The target was an acetyltransferase (GNAT) family protein from Peptoniphilaceae, with this sequence: MVLASVSDICDIADIIMDCSIGQDYYPSQAILNNKLKEGIRRKEVWICKDNNIIIGVLWVMKKGMFGSYPYLHIIAVKEGWRFNGVGSKMMKYLHDNIVSTDSDFLLKKLFLLVNTDNKSAIKFYEKFEYMEICEIDSLFRKGKKERLMIKKFFKS

The starting minibinder had this sequence: QKIAELLLFIGKNAEYKNDPEILKEAIKILRKIKKAFEKKGILDHDLKKAINEIIKILEKFLKELSQ

Structure prediction before any mutation:
Amino acid sequence: MVLASVSDICDIADIIMDCSIGQDYYPSQAILNNKLKEGIRRKEVWICKDNNIIIGVLWVMKKGMFGSYPYLHIIAVKEGWRFNGVGSKMMKYLHDNIVSTDSDFLLKKLFLLVNTDNKSAIKFYEKFEYMEICEIDSLFRKGKKERLMIKKFFKS
Amino acid sequence: QKIAELLLFIGKNAEYKNDPEILKEAIKILRKIKKAFEKKGILDHDLKKAINEIIKILEKFLKELSQ
């Protein structure tokens, strides 16, 4: 996996907007493209490729939760490569290479938000030891609930 | 919604610092989250401090709007 560059924005945005998470969080591709430019500048957007094709996107905001904690914003796999372990490989890279080596991690806690209707994503995060904290009503979309989840990375 | 942006993108010039209803709702959500951490026994000192500082910033914005 490598850091994304600005030249990757169109391919990354297509993957994100093809997923329910992108459609849930971004009202247009123009808004997503602007946010991606910021995330790429901050070195928060990672990609994986298969034969020079971008097939996976990992977007982690280093101080995106409570102003202090890393926040997993988006993990997305290109259609046609889903259910082939790409998501698991990206999650392992996040935990083993990004979290473990980044001196900017405060207290080794990683947060995410997931739509409560997305049961497959919730099962995926639980497999990687994310734990529910609470549900928040209408945080991103009216009438939709988001589950706040946490993973801790060191023995406490 | 704009409340999610306040939770995720804290800064002195937060885009919605001039909307008292958004500020009040964000504070309410942050207090609910803090109580949920406490109930699960995972509200450590640093997490409590981080959440309380955001609440203090939002309350300061509310106070400035009343002047």
């Amino acid at each position: 996996m490598v850091l994304a560059s600005v030249s990757d924005i169109c391919d990354i945005a297509d993957i994100i907007m093809d997923c329910s998470i992108g459609q849930d969080y971004y009202p247009s591709q123009a808004i997503l493209n602007n946010k991606l430019k910021e995330g790429i500048r901050r070195k928060e957007v990672w990609i994986c490729k298969d034969n020079n094709i971008i097939i996976g996107v990992l977007w982690v905001m280093k101080k995106g939760m409570f102003g202090s904690y890393p926040y997993l914003h988006i993990i997305a796999v290109k259609e046609g490569w889903r259910f082939n372990g790409v998501g698991s490989k990206m999650m392992k890279y996040l935990h083993d290479n990004i979290v473990s080596t980044d001196s900017d991690f405060l207290l080794k806690k990683l947060f995410l938000l997931v739509n409560t209707d997305n049961k497959s994503a919730i099962k995926f995060y639980e497999k990687f030891e994310y734990m529910e904290i609470c549900e928040i009503d209408s945080l991103f979309r009216k009438g939709k609930k988001e589950r706040l989840m946490i993973k801790k990375f060191f023995k406490s | 919604q704009k409340i999610a942006e306040l939770l995720l993108f804290i800064g002195k010039n937060a885009e919605y610092k001039n909307d008292p209803e958004i500020l009040k709702e964000a504070i309410k959500i942050l207090r609910k989250i803090k109580k949920a951490f406490e109930k699960k026994g995972i509200l450590d000192h640093d997490l409590k401090k981080a959440i309380n500082e955001i609440i203090k910033i939002l309350e300061k914005f509310l106070k400035e709007l009343s002047q």

Every structure and change in binding described here was predicted by computation, and none was measured.

The first mutant made three swaps in the binder: Phe9Leu in a loop, and Phe37Ile and Lys40His in helix 3. Phe9 had rested on the target's Met61, Phe37 on its Phe66, Phe111 and Ile133, and Lys40 on its Ile133. Predicted binding was on par with that of the starting design, which remained the best design so far. Leu9 only grazed the target's Gly64, Ile37 kept just its Ile133, and His40 added its Met131 and a hydrogen bond to the Ile133 backbone. The binder's Leu47 also reached the target's Lys109 and Phe111, so gains may have balanced losses.

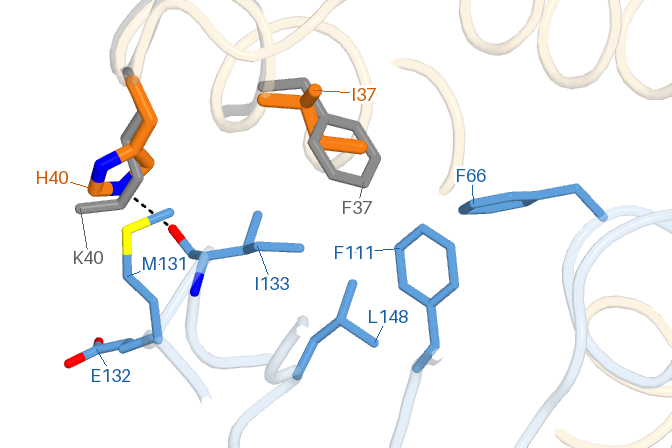
Phe37Ile and Lys40His near the target's Phe66, Phe111 and Ile133, with old side chains gray, new ones orange and target residues blue. Each close-up shows one of several predicted models, with close polar atoms joined by dashes; some don't hold up in repeat predictions, and the text doesn't count them.

Next came Leu8Ile in helix 1, where the leucine had leaned on the target's Tyr71 and Phe140. The computed affinity stayed where it was. Isoleucine kept both rings and added the target's Gly64 and Leu113, apparently an even trade between similar hydrophobic side chains.

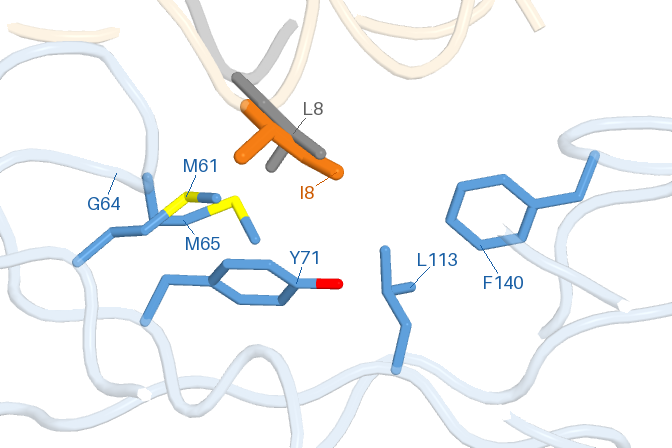
Leu8Ile with the target's Gly64, Tyr71, Leu113 and Phe140.

Gln1Trp changed the binder's first residue, whose backbone had hydrogen-bonded to that of the target's Phe140. This mutant was expected to bind less avidly. Tryptophan lay against the target's Phe140 and Arg141, but the hydrogen bond was gone. Perhaps the bulky ring kept the chain end from settling.

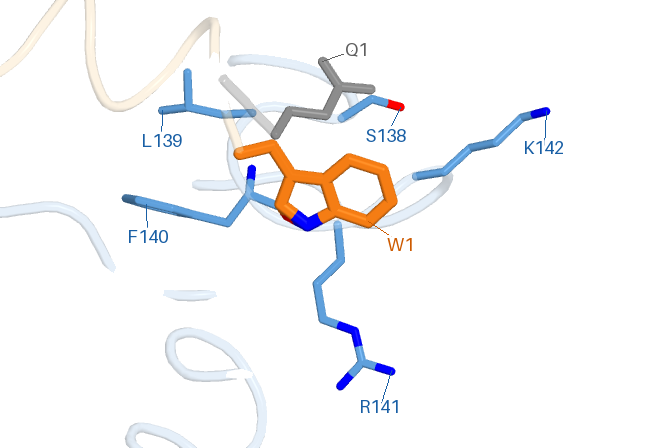
Gln1Trp with the target's Phe140 and Arg141.

Leu7Met replaced a helix 1 residue that had only brushed the target's Gly64, Phe66 and Leu139. The binder ended up with about the same predicted binding. Methionine settled on the target's Leu139, while the binder's Leu8 traded the target's Phe140 for its Met65, suggesting a rearrangement with no net benefit.

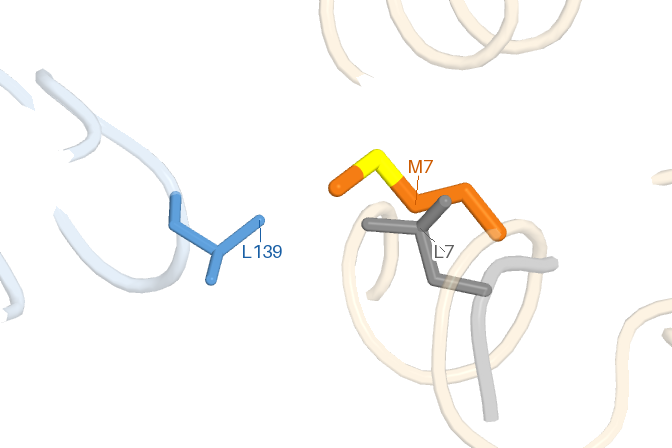
Leu7Met beside the target's Leu139.

Phe9Asp put an acid in place of the loop's ring, which had touched the target's Met61. Modelled binding matched that of the best design so far. Aspartate found no lasting partner, so the ring had probably contributed little.

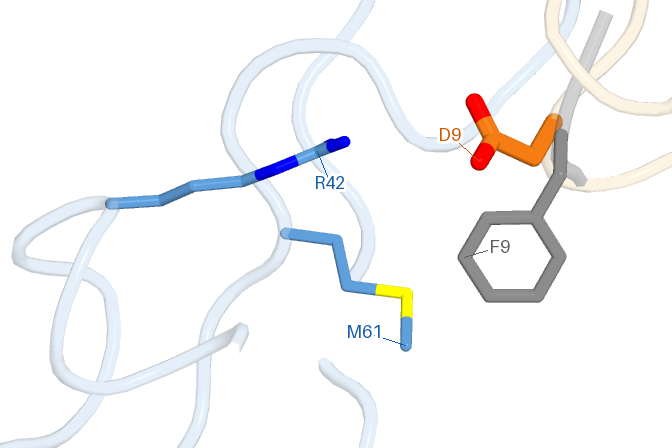
Phe9Asp with the target's Arg42 and Met61.

Leu8Ser shortened the helix 1 side chain that had met the target's Tyr71 and Phe140. The predicted affinity held roughly steady. Serine merely skimmed the target's Lys63, Gly64 and Gly67, which suggested that leucine's packing was dispensable.

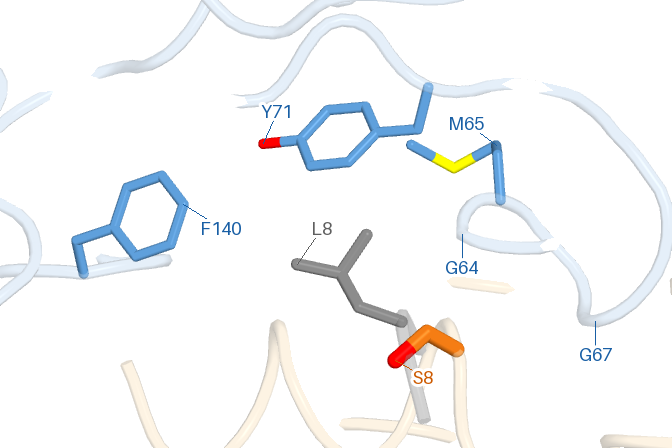
Leu8Ser with the target's Gly64, Gly67, Tyr71 and Phe140.

Leu8Phe put a ring in that same spot by the target's Tyr71 and Phe140. The mutant was expected to bind much as before. Phenylalanine kept the target's Phe140 and exchanged its Tyr71 for Gly64, Met65 and Leu113, so there seemed to be room for bulk but no reward for it.

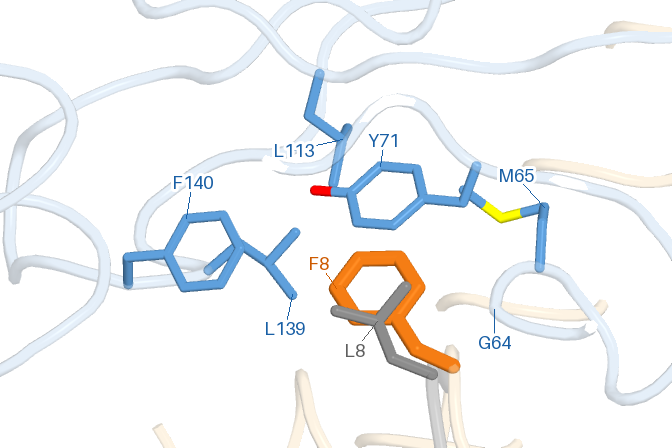
Leu8Phe with the target's Gly64, Met65, Leu113 and Phe140.

Leu8Glu brought a charge to where leucine had touched those same target rings. In the prediction, the binder ended up binding about equally well. Glutamate lay along the target's Tyr71 and hydrogen-bonded to it, possibly making up for the lost contact with Phe140.

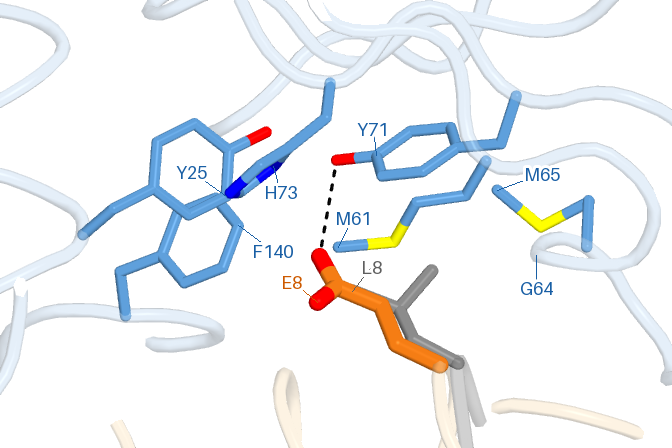
Leu8Glu with the target's Tyr71, His73 and Phe140.

The next mutant combined Gln1Thr, Leu7Gly and Asp44Asn. Gln1 had bonded to the backbone of the target's Phe140, Leu7 had lightly touched its Gly64, Phe66 and Leu139, and Asp44, in a loop, had formed a salt bridge with its Lys109. Predicted binding was weaker than that of the best design so far. Thr1 touched the target's Phe140 without the hydrogen bond, Gly7 hardly reached its Phe66, and Asn44 lost the salt bridge. The missing charge could have been responsible, as could a flexible glycine in a helix, but the swaps were not separated.

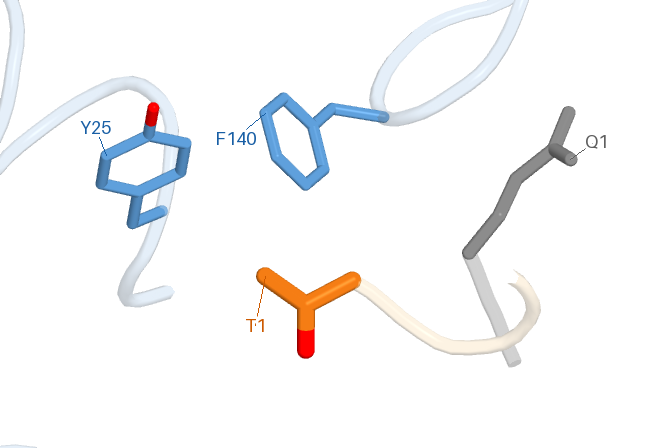
Gln1Thr with the target's Tyr25 and Phe140, the old binder laid onto the new pose.

Then came Leu7Ile and Leu8Met in helix 1, with Asp46Glu in helix 4. Leu7 had been in loose contact with the target's Gly64, Phe66 and Leu139, Leu8 had sat on its Tyr71 and Phe140, and Asp46 on its Leu107. The predicted affinity rose, and all three swaps were carried forward in the best design so far. Met8 nestled against the target's Met65, Tyr71 and Leu113, and its backbone hydrogen-bonded to that of the target's Gly67. Ile7 and Glu46 made only glancing contacts. Flexible methionine may have let the backbones approach, although no swap could be credited alone.

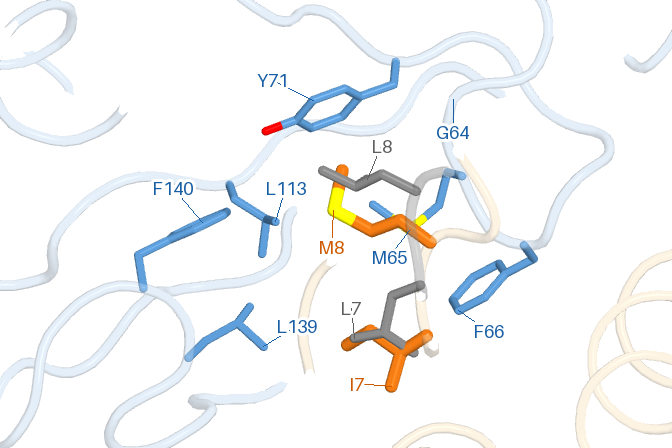
Leu8Met and Leu7Ile with the target's Met65, Tyr71, Leu113 and Leu139.

On that new background, Met8Tyr was joined by Leu47Phe and Ile51Asp in helix 4. Met8 had held the contacts just described, Leu47 and Ile51 had both pressed on the target's Phe66, and Leu47 had also met its Tyr69 through packing and a backbone hydrogen bond. This mutant was expected to bind far less avidly. It could not be placed reliably on the target, so its contacts were unknown. A charge beside the target's Phe66 was a plausible cause, and so was crowding by the larger rings.

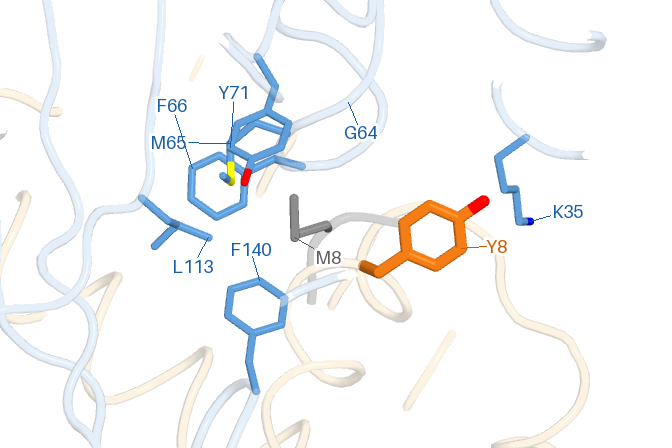
Met8Tyr with the target's Met65, Tyr71 and Leu113, the mutant laid onto the earlier design's pose.

Ala36Ile enlarged a helix 3 residue that had sat against the target's Ile133 and Cys134. The binder ended up with worse predicted binding. Isoleucine touched the same partners, while the binder's Lys40 lost the target's Glu132. The branched side chain was probably too large for the gap between helix and strand.

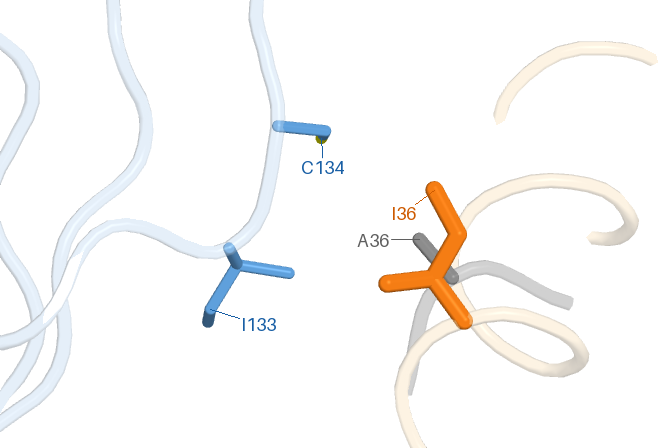
Ala36Ile against the target's Ile133 and Cys134.

Glu5Lys, Leu30Met and Ile42Glu came together. Glu5 in helix 1 had lacked a regular partner, Leu30 in helix 3 had touched the target's Phe66, and Ile42 in a loop had grazed its Met131, Ile133, Ile150 and Lys152. Computed binding was level with that of the best design so far. Lys5 stayed unengaged, Met30 kept its partner, and Glu42 met the target's Met131 and formed a salt bridge with its Lys152. The binder's Phe37 shifted from the target's Phe66 to its Ile150, which may have offset any gain.

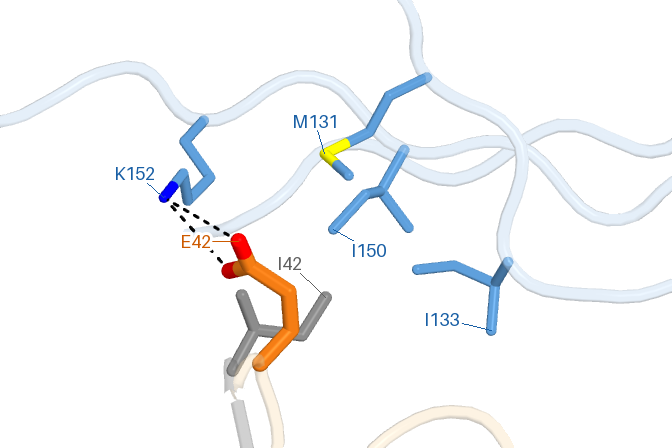
Ile42Glu with the target's Met131, Ile150 and Lys152.

Another mutant carried Gln1Ser, Ala4Gly and Met8Ile. Gln1 had by now bonded to the backbone of the target's Leu139 and touched its Phe140, Ala4 in helix 1 had rested on both, and Met8 had engaged its Met65, Gly67, Tyr71 and Leu113. The modelled affinity stayed about where it was. Ser1 and Gly4 formed backbone hydrogen bonds with the target's Phe140 and Leu139 respectively, while Ile8 lost the bond to its Gly67. Opposing effects may have cancelled.

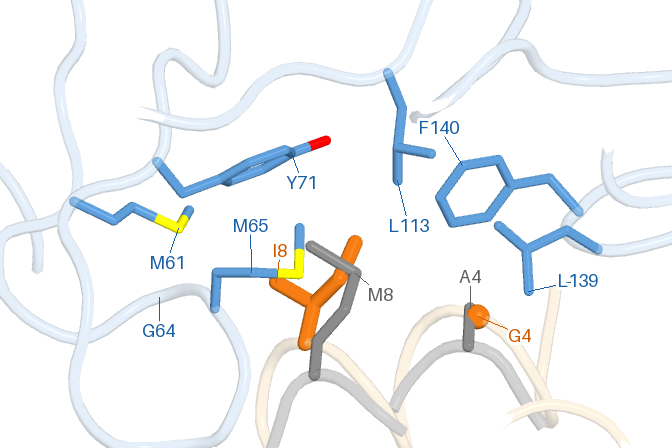
Met8Ile and Ala4Gly with the target's Tyr71, Leu113, Leu139 and Phe140.

Gln1Ser was then tried alone, replacing the same glutamine at the target's Leu139 and Phe140. The mutant was expected to bind more avidly, and it became the best design so far. Serine touched the target's Phe140 without a backbone bond, and the binder's Ile10 reached the target's Gly64. These contacts did not clearly explain the gain, but the result suggested that Ala4Gly and Met8Ile together had masked it.

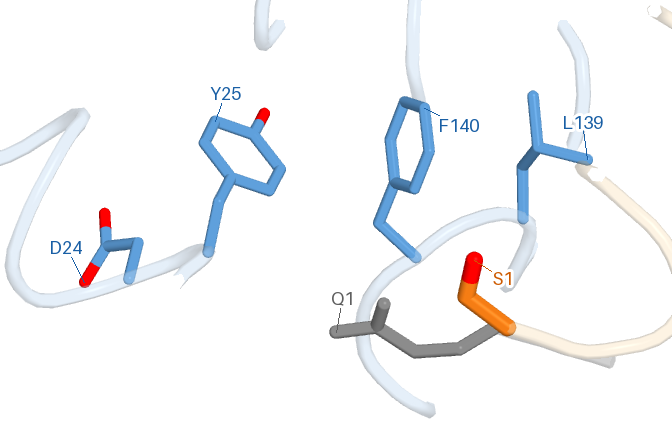
Gln1Ser with the target's Tyr25, Leu139 and Phe140.

Ile54Asn placed a polar amide in helix 4, where isoleucine had leaned on the target's Phe66. The binder ended up binding worse in the prediction. Asparagine scarcely reached the ring, so lost hydrophobic packing was the likely cost.

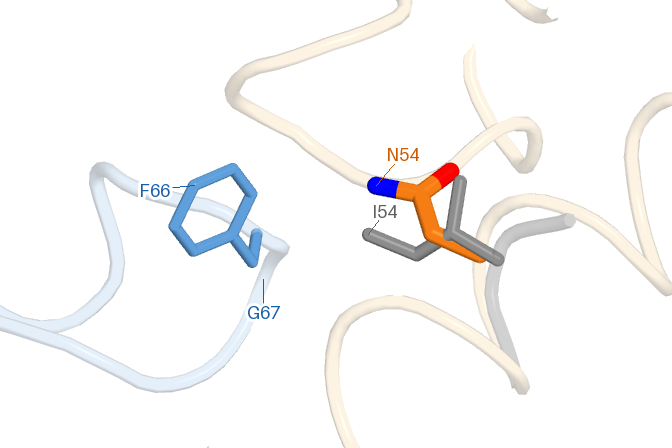
Ile54Asn with the target's Phe66 and Gly67.

Glu46Leu removed a helix 4 charge that had skirted the target's Tyr69 and Leu107. Predicted binding was comparable to that of the best design so far. Leucine only brushed that tyrosine, probably lying too far out to bury much surface.

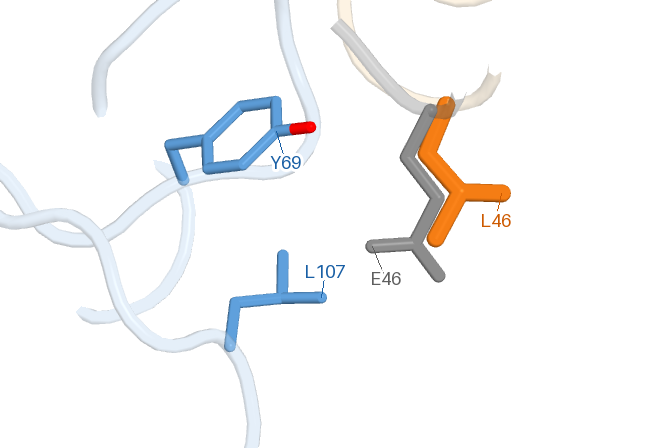
Glu46Leu with the target's Tyr69 and Leu107.

Asp19Thr altered a loop residue with no persistent target contact. The computed affinity was essentially unchanged. Threonine found no partner either, as seemed natural for a position away from the interface.

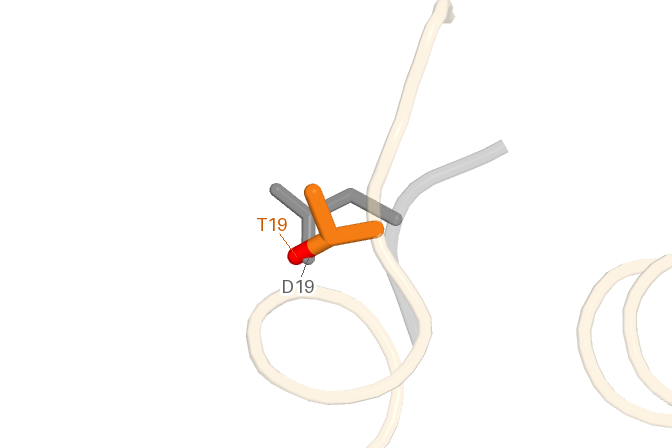
Asp19Thr, with no target residue close enough to be drawn.

Phe9Glu, Phe37Leu and Ala50Val followed. Phe9 had by now lain on the target's Gly67, Phe37 on its Phe66, Phe111 and Ile133, and Ala50 in helix 4 had grazed its Phe66, Ser68 and Tyr69. The mutant was expected to bind much as before and was not kept. Glu9 lost contact and Leu37 retained only the target's Ile133, but Val50 closed up against its Ser68 and Tyr69, and the binder's Ile7 against its Phe66. The new packing may have compensated for the missing rings.

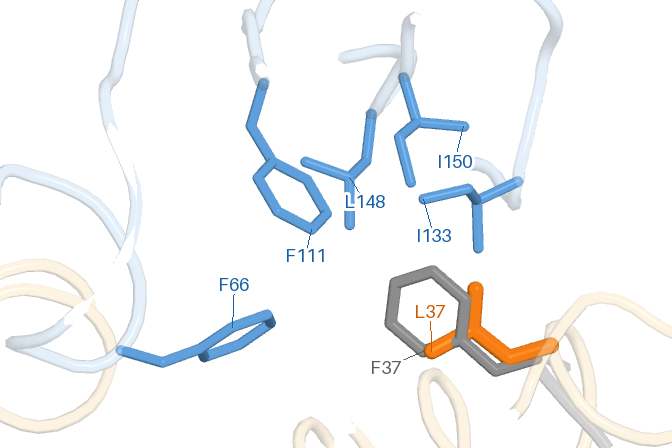
Phe37Leu with the target's Phe66, Phe111 and Ile133.

The best design overall carried Gln1Ser, Leu7Ile, Leu8Met and Asp46Glu. It was predicted to bind better than the start, with moderate confidence in the modelled interface. Its sequence was: SKIAELIMFIGKNAEYKNDPEILKEAIKILRKIKKAFEKKGILDHELKKAINEIIKILEKFLKELSQ

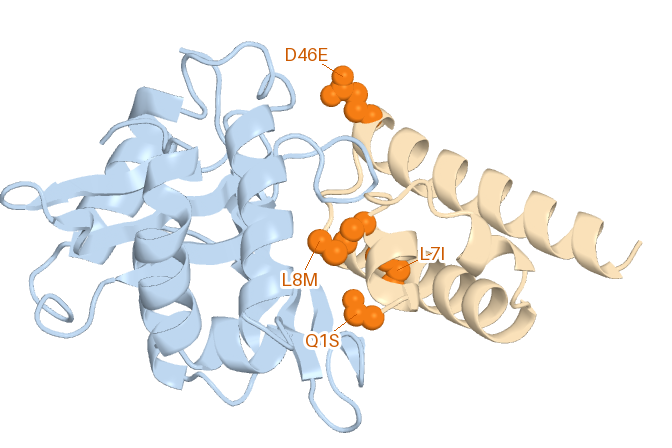
The whole final complex, with the target pale blue, the binder pale orange and side chains that differ from the start as orange spheres.

What did this target want from a binder? The predictions favored hydrophobic side chains around the target's Phe66, supplied by the binder's Leu30, Ile33, Phe37, Leu47, Ile51 and Ile54, though positions 30 and 37 accepted other hydrophobic residues in combined mutants. They also favored a small Ala36 against the target's Ile133 and Cys134, and a small Ser1 beside its Phe140. The binder's position 8 was tolerant, with methionine and its backbone bond to the target's Gly67 favored in the company of Ile7 and Glu46. The salt bridge from the binder's Asp44 to the target's Lys109 seemed worth keeping, although it was never tested alone. The predictions argued against bulk at binder positions 1 and 36, against a polar residue at 54 and, less certainly, against a charge at 51.